Designing a minibinder against an RNA 2',3'-cyclic phosphodiesterase

The target was this RNA 2',3'-cyclic phosphodiesterase from the DPANN group: MRLFIAIDIPKSLKAEILRIQEEIKNLGRINLIPKENLHITLKFLGDINDSKVIIKALEEIEFEKFSIISGNAGFFPTDNFINVVWIGFNDDEKLLELQQQIDNILSKKFKKEKNFISHATIARVKYLPVENKEEFKKLKNRKITPMKFNVESFKLMKSILTQQGAIYETIKEFKAKGL

The starting binder had 66 residues: MTEEEEKEERQYVEAMVITQKIKKALKKLGPKEAKKIYDELAKIAAKEGESGRPLALMLLDERSKA

Backbone model:
Amino acid sequence: MRLFIAIDIPKSLKAEILRIQEEIKNLGRINLIPKENLHITLKFLGDINDSKVIIKALEEIEFEKFSIISGNAGFFPTDNFINVVWIGFNDDEKLLELQQQIDNILSKKFKKEKNFISHATIARVKYLPVENKEEFKKLKNRKITPMKFNVESFKLMKSILTQQGAIYETIKEFKAKGL
Amino acid sequence: MTEEEEKEERQYVEAMVITQKIKKALKKLGPKEAKKIYDELAKIAAKEGESGRPLALMLLDERSKA
């Protein structure tokens, strides 16, 4: 099983991401992340045979619910070499703390993430014609209304690769205290 | 996400954090010494297939940001 740990993003942010995807989809050969697959990844676990040990470890995590704010679009690796389009997040100090708790509790079996930046991947660029590059880069200046939302849980996810792309399945949800 | 896509995103995140640290160090050198280093990075970035090119491009892009 390919496993990862993620949090959901709200429907309103997904709706804005779909509008952004419409603006760029015809500028090149672009693989858009489906609405149902949009998320923030906290940790990749890779191929795992049995999730029971991971579930037991993650159940020990206690956290208070907190809020983060959606940010602007960004690119990987650079504005001049665009392979990935993402949406960033602000006021994410509590999310960084949660990611560190997950890293620490799993550190006996999994390498810690040396660096973590909260982001949601929205598209992967396979080919971008030179004549469309400046239009594509305007996405960095697109105004995206900041959306504050609560983080009330994180999920252990299974990624299933199909001919139509990845399908994500929730294995377990881990809720904040009192939820 | 494929294994290759996970590896690429981890590498991009790591590179982004490293470029911020290098940008701060270059600011401490002052504009003359920083310019010399940015000029060398531009030479690396101009070479197609050069292994340091992605990092050089990221550092050059970060130079113009707040």
């Amino acid at each position: 099983m390919r496993l990862f740990i993620a949090i959901d993003i709200p429907k309103s942010l997904k709706a804005e991401i779909l509008r952004i995807q419409e603006e760029i989809k015809n500028l090149g050969r672009i693989n858009l992340i489906p609405k149902e697959n949009l998320h923030i990844t906290l940790k990749f676990l890779g191929d795992i045979n049995d999730s029971k040990v991971i579930i037991k470890a993650l159940e020990e995590i206690e956290f208070e619910k907190f809020s983060i704010i959606s940010g602007n679009a960004g690119f990987f690796p650079t504005d001049n070499f665009i392979n990935v389009v993402w949406i960033g997040f602000n006021d994410d100090e509590k999310l960084l703390e949660l990611q560190q708790q997950i890293d620490n509790i799993l550190s006996k079996k999994f390498k810690k993430e040396k660096n973590f930046i909260s982001h949601a991947t929205i598209a992967r660029v396979k080919y971008l014609p030179v004549e469309n590059k400046e239009e594509f880069k305007k996405l960095k200046n697109r105004k995206i209304t900041p959306m504050k939302f609560n983080v009330e849980s994180f999920k252990l996810m299974k990624s299933i690769l199909t001919q139509q792309g990845a399908i994500y399945e929730t294995i377990k949800e881990f809720k904040a205290k009192g939820l | 996400m494929t294994e290759e896509e996970e590896k690429e995103e981890r590498q991009y995140v790591e590179a982004m954090v490293i470029t911020q640290k290098i940008k701060k160090a270059l600011k401490k050198l002052g504009p003359k010494e920083a310019k010399k280093i940015y000029d060398e990075l531009a030479k690396i970035a101009a070479k197609e297939g050069e292994s340091g090119r992605p990092l050089a491009l990221m550092l050059l892009d970060e130079r113009s940001k707040a």

The binder's first helix lay across the target's strands, from R2 and F44, past H119 and R124, to F76 and I117. Its third helix met the target's P77–F81 loop. All structures and binding outcomes here were computed, not measured. Each step made replacements in the best binder so far, the baseline, and was compared with it.

1. We began with M1L, E5Y and K65R. M1 had rested on target F44, while E5 and K65 formed salt bridges with target R124 and D79. The variant was less likely to bind, by the model, and was dropped. It had no reliable pose. Losing the acid beside R124 may have mattered, but the replacements were not separated.

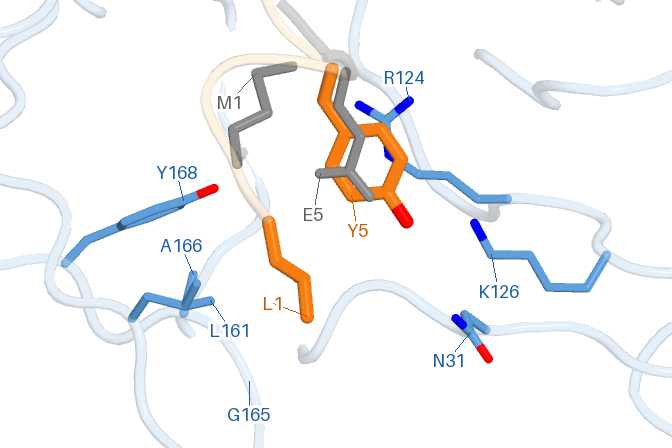
M1L and E5Y near target R124 and Y168, overlaid on the earlier pose, with old side chains gray, new ones orange and target residues blue. Only one of the repeated predictions is pictured each time, with dashes for its possible hydrogen bonds; only those that persist from model to model count as bonds in the text.

2. Next came E9Y, R10E and P54R. E9 had hydrogen-bonded to target H119 and T121 and paired with R124. R10 had touched target F44 and paired with E113, while P54 had no steady contact. Predicted affinity decreased, and the baseline stayed. The binder could not be placed confidently, perhaps because one salt bridge was removed and another turned into a repulsion.

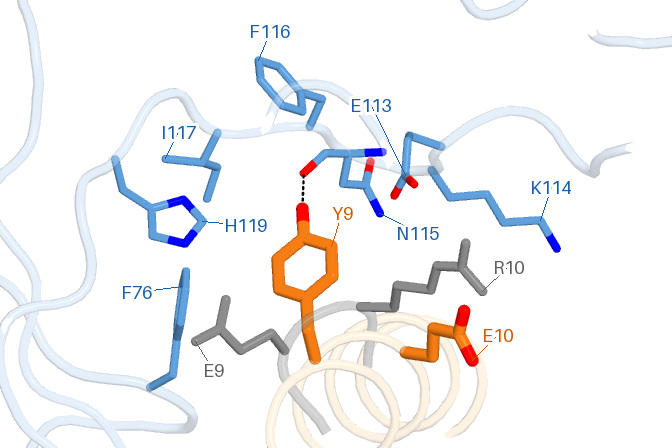
E9Y and R10E near target E113, F116 and H119.

3. E6L replaced an acid that paired with target R2 and lay against F44, and E9D shortened the acid reaching target H119, T121 and R124. The pair was expected to hurt and was discarded. No dependable pose emerged. Aspartate keeps the charge, so its shorter reach could have been the trouble, as could the lost bridge to R2.

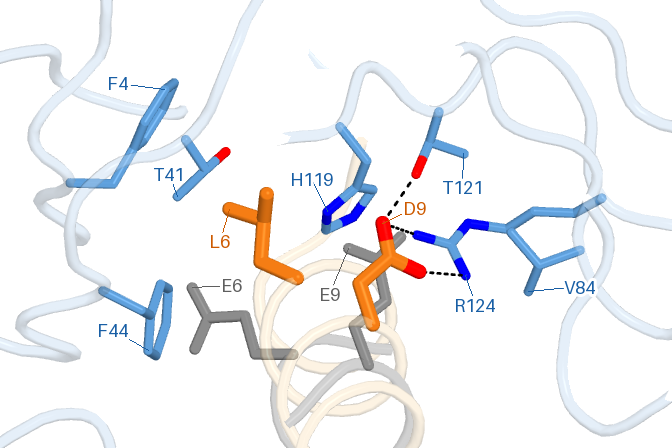
E9D and E6L near target F44, H119, T121 and R124.

4. M1E and K65Q altered both ends of the binder. M1 had touched target F44, with backbone hydrogen bonds to S159 and Y168, and K65 had paired with target D79. Predicted affinity was about unchanged, so the baseline remained. E1 made no steady contact and Q65 only grazed target D79 and N80, suggesting that neither original residue was essential.

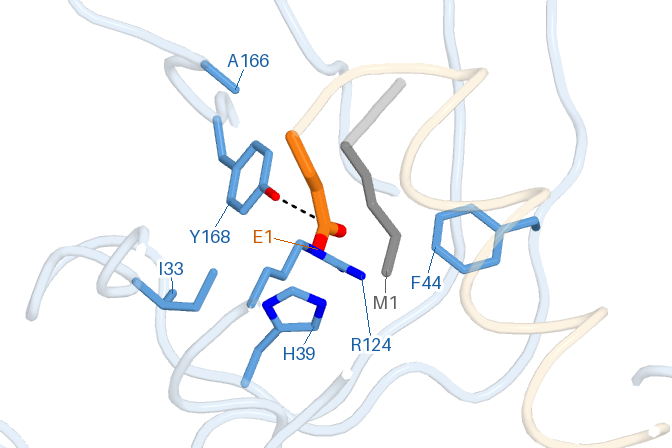
M1E near target F44, R124 and Y168.

5. E9A removed the acid facing target H119 and R124, while V13M lengthened a side chain nestled among target F76, N115, F116 and I117. The modelled interface deteriorated, and neither was kept. The pose became uncertain. Alanine cannot make glutamate's polar bonds, and methionine may have crowded its site.

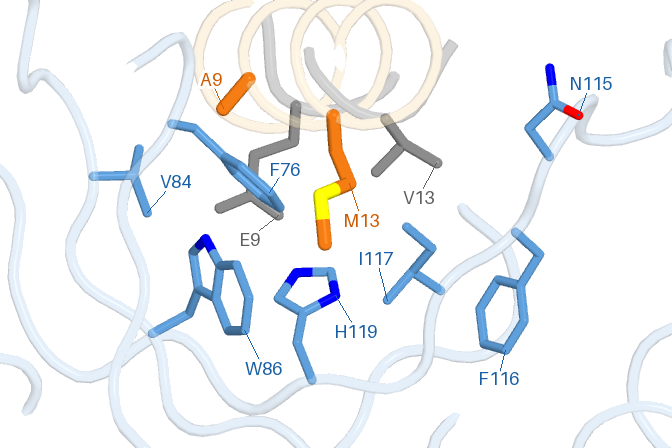
V13M and E9A near target F76, I117 and H119.

6. This step combined E3R, E6S and M16R. Both glutamates had paired with target R2, and M16 had packed against target F76 and I117. The variant was predicted to bind more weakly and was set aside. It found no convincing pose, plausibly because R2 lost its acidic partners while a charge landed on a hydrophobic patch.

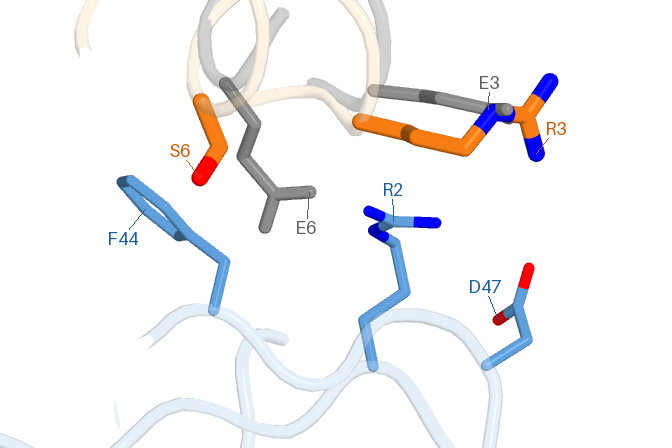
E3R and E6S near target R2, F44 and D47, overlaid on the earlier pose.

7. E3Y replaced a partner of target R2, and Y12R replaced a ring that lay on target F76, P77 and V84 and hydrogen-bonded to N83. By the model, binding became less likely, and the baseline stood. There was no trustworthy pose to inspect, but arginine seemed a poor match for that largely nonpolar surface.

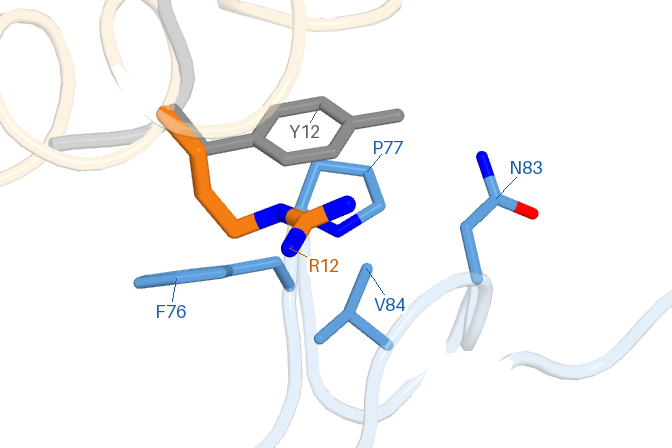
Y12R near target F76, P77, N83 and V84, overlaid on the earlier pose.

8. R10S came with M58R. R10 had engaged target F44 and E113, and M58 had rested on target P77 and T78. Predicted affinity fell, and both were dropped. The binder's placement was unresolved. Serine may have been too short to replace arginine, or the new charge may have disturbed packing against the loop.

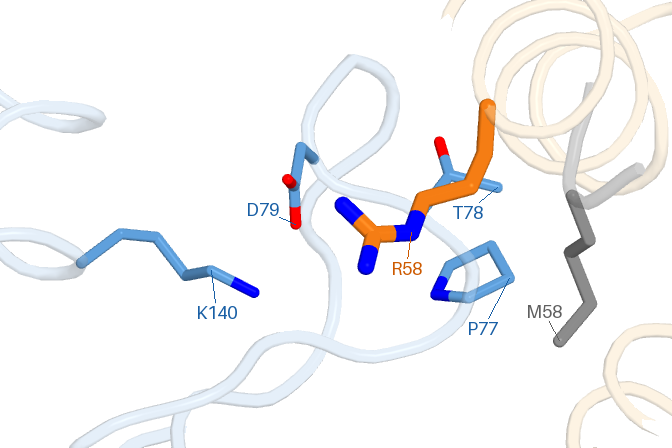
M58R near target P77, T78 and D79, overlaid on the earlier pose.

9. M16Y changed the residue on target F76 and I117, and S51D changed one with no steady contact. The modelled interface improved, and this became the baseline. Y16 kept the old contacts and added target P77 and W86, while D51 remained off the interface. A broad ring probably covered this aromatic patch better, although it was not tested alone.

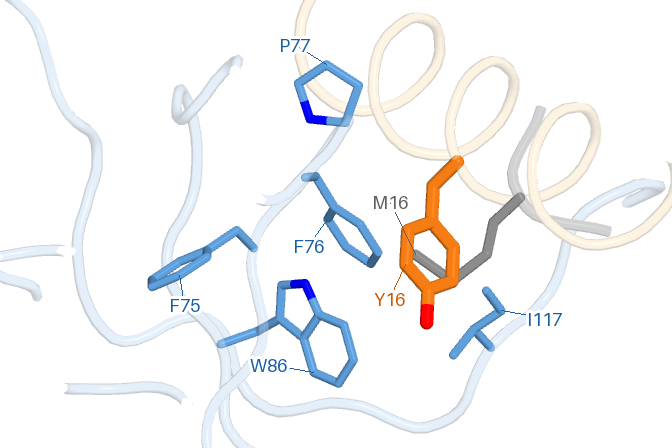
M16Y near target F76, P77, W86 and I117.

10. Then came M1R and E9N. M1 now lay against target F44 and R124, and E9 still bonded to target H119, T121 and R124. These replacements were expected to hurt and were not retained. No clear pose formed. Removing an acid and adding a base near R124 may both have been unfavorable.

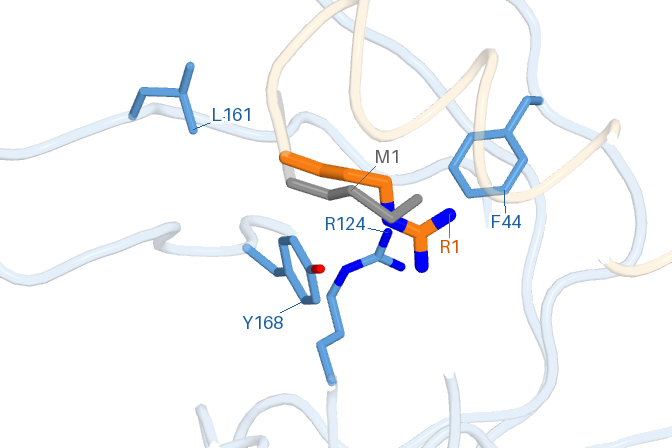
M1R near target F44, R124 and Y168.

11. I22V changed a residue with no steady target contact, and D61Y changed one that touched and hydrogen-bonded to target N80. The variant was predicted to bind much more tightly and became the baseline. Y61 spread over target T78, D79 and N80, hydrogen-bonding to D79, and binder V13 gained packing on target F116 and I117. Removing a negative charge beside D79 may have helped, though V22 could have contributed indirectly.

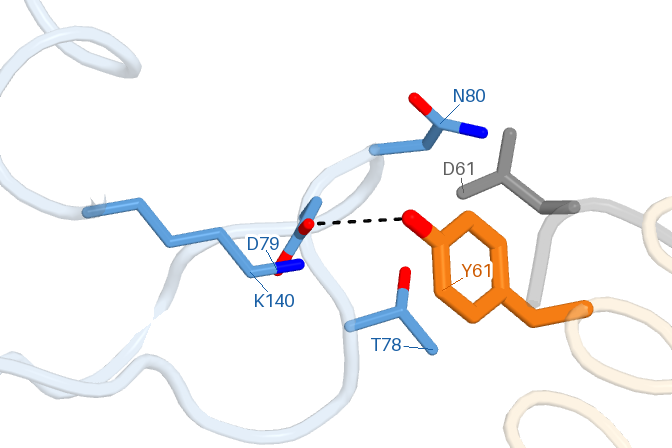
D61Y near target T78, D79 and N80.

12. E3L, E9Y and R10H replaced the salt-bridge partners of target R2, R124 and E113, respectively. Predicted affinity decreased sharply, and the baseline was kept. The model could not settle on a pose. Giving up these charge pairs together was a likely cause, with no way to apportion the blame.

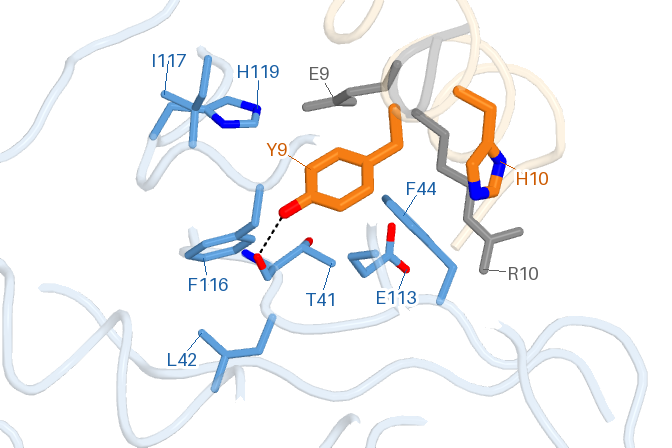
E9Y and R10H near target F44, E113 and H119.

13. We then tried E3K, Y61Q and A66L. E3 had paired with target R2 but sat near the like-charged D47. Y61 had covered target T78 to N80, and A66 had no steady contact. The result was more likely to bind, by the model, and all three were carried forward. K3 paired with target D47, at the price of sitting near R2. Q61 touched target T78 and hydrogen-bonded to the D79 backbone, while L66 stayed clear. Position 61 apparently needed no ring, and a neutral hydrogen-bonding group may have been enough.

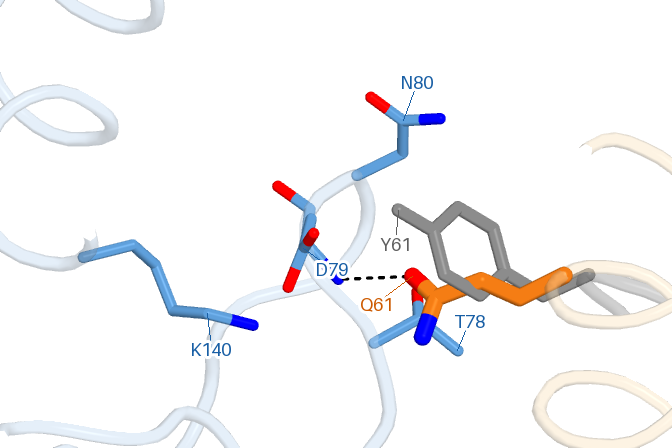
Y61Q near target T78, D79 and N80.

14. Y12M replaced the ring on target F76, P77, N83 and V84, and P54M replaced a residue that just brushed target P77. The modelled interface deteriorated badly, and both were rejected. M12 lost the V84 contact and the hydrogen bond to N83, while M54 only skimmed target F81. A flexible chain probably filled the site less well than a flat ring.

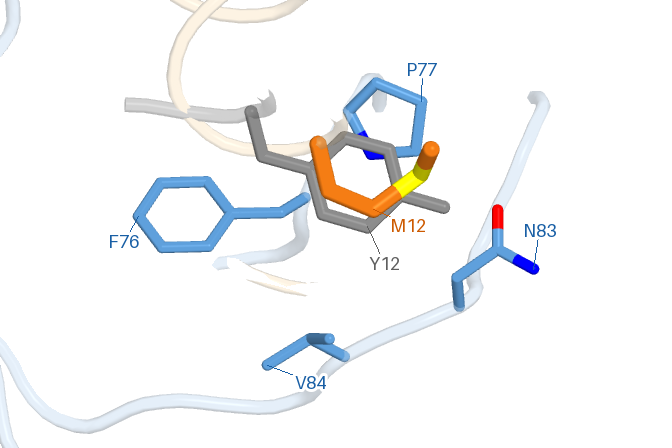
Y12M near target F76, P77, N83 and V84.

15. E5D shortened an acid paired with target R124, and Y12F removed the hydroxyl from the tyrosine bonded to target N83. Predicted binding held roughly level, and the baseline stayed. D5 kept its salt bridge. F12 stayed on target F76 but shifted toward W86, I117 and H119, suggesting that the ring mattered more than the hydrogen bond.

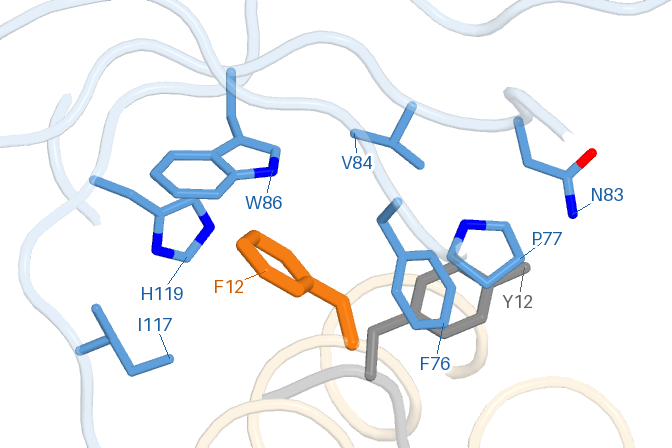
Y12F near target F76, N83, W86, I117 and H119.

16. K3E reversed the charge paired with target D47, and R10K changed the residue engaging target F44 and E113. The variant was expected neither to help nor to hurt appreciably, and was not adopted. E3 paired with target R2 again, while K10 kept only its packing on F44. Lying between opposite charges, position 3 seemed able to use either, and the E113 bridge looked dispensable.

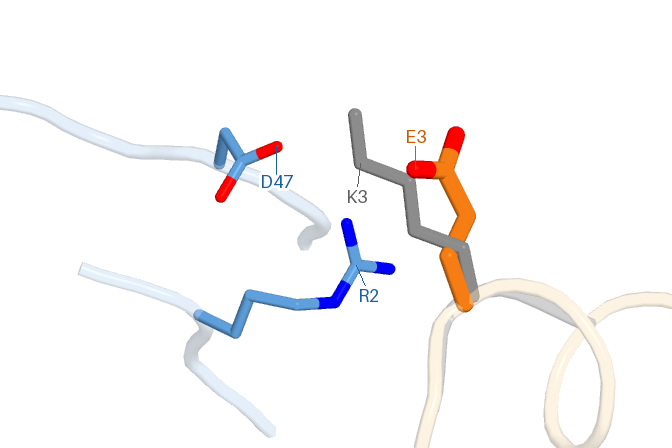
K3E near target R2 and D47.

17. Y12V replaced the ring lying across target F76, P77, N83 and V84, and E14Q neutralized a residue touching target N115. The variant was predicted to bind far more weakly and was discarded. Q14 kept its contact, but V12 reached only F76, and binder V13 lost target N115 and I117. Valine was probably too small to stand in for the ring.

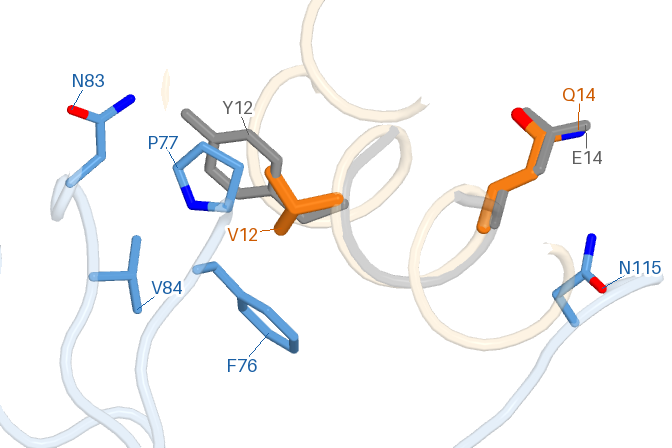
Y12V and E14Q near target F76, V84 and N115.

18. E6K reversed the charge paired with target R2, and V13L enlarged the residue among target F76, N115, F116 and I117. Predicted affinity decreased, leaving the baseline in place. K6 still touched target F44 but lost the salt bridge, and L13 traded target N115 and F116 for H119. Either the lost charge pair or the altered fit could have been responsible.

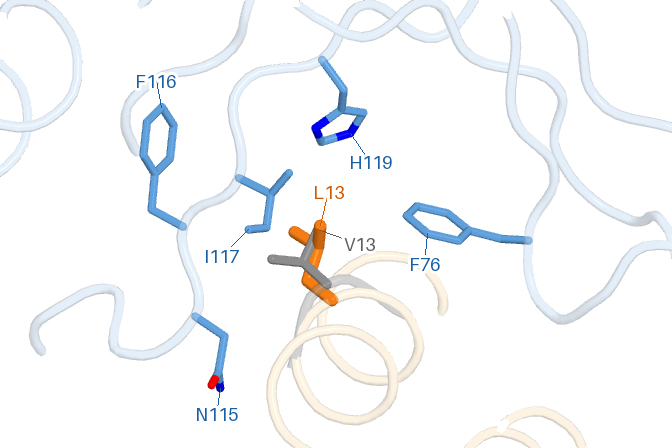
V13L near target F76, N115, F116, I117 and H119.

The best design came from step 13. It carried E3K, M16Y, I22V, S51D, D61Q and A66L, had a confidently modelled interface, and was predicted to bind much more tightly than the starting binder.

Its sequence was: MTKEEEKEERQYVEAYVITQKVKKALKKLGPKEAKKIYDELAKIAAKEGEDGRPLALMLLQERSKL

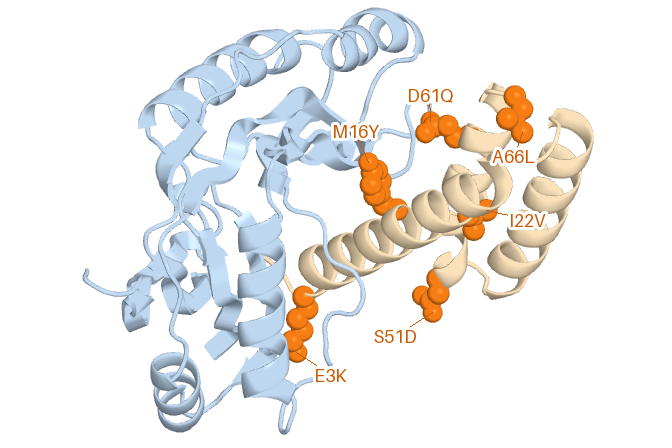
The final complex, with the target pale blue, the binder pale orange and side chains that differ from the start as orange spheres.

So what did this target want? With the caution that replacements always came in groups, the predictions favored a first helix that presented aromatic rings at binder positions 12 and 16, and a compact valine at 13, to the target patch around F76 and I117. Tyrosine or phenylalanine served at 12, and tyrosine at 16. They also favored glutamate at binder position 9, facing target H119 and R124, with acids at 5 and 6 for target R124 and R2, and a long basic side chain at 10 against target F44. On the third helix, they favored neutral, hydrogen-bonding glutamine or tyrosine at 61, beside target D79. Position 3 accepted either charge, and the terminal contacts seemed less important.

The replacements to avoid, by these predictions, were those found only in weaker variants: anything tried in place of E9 or E6, a nonaromatic residue at 12, a larger one at 13, and arginine at the packing positions 16 and 58.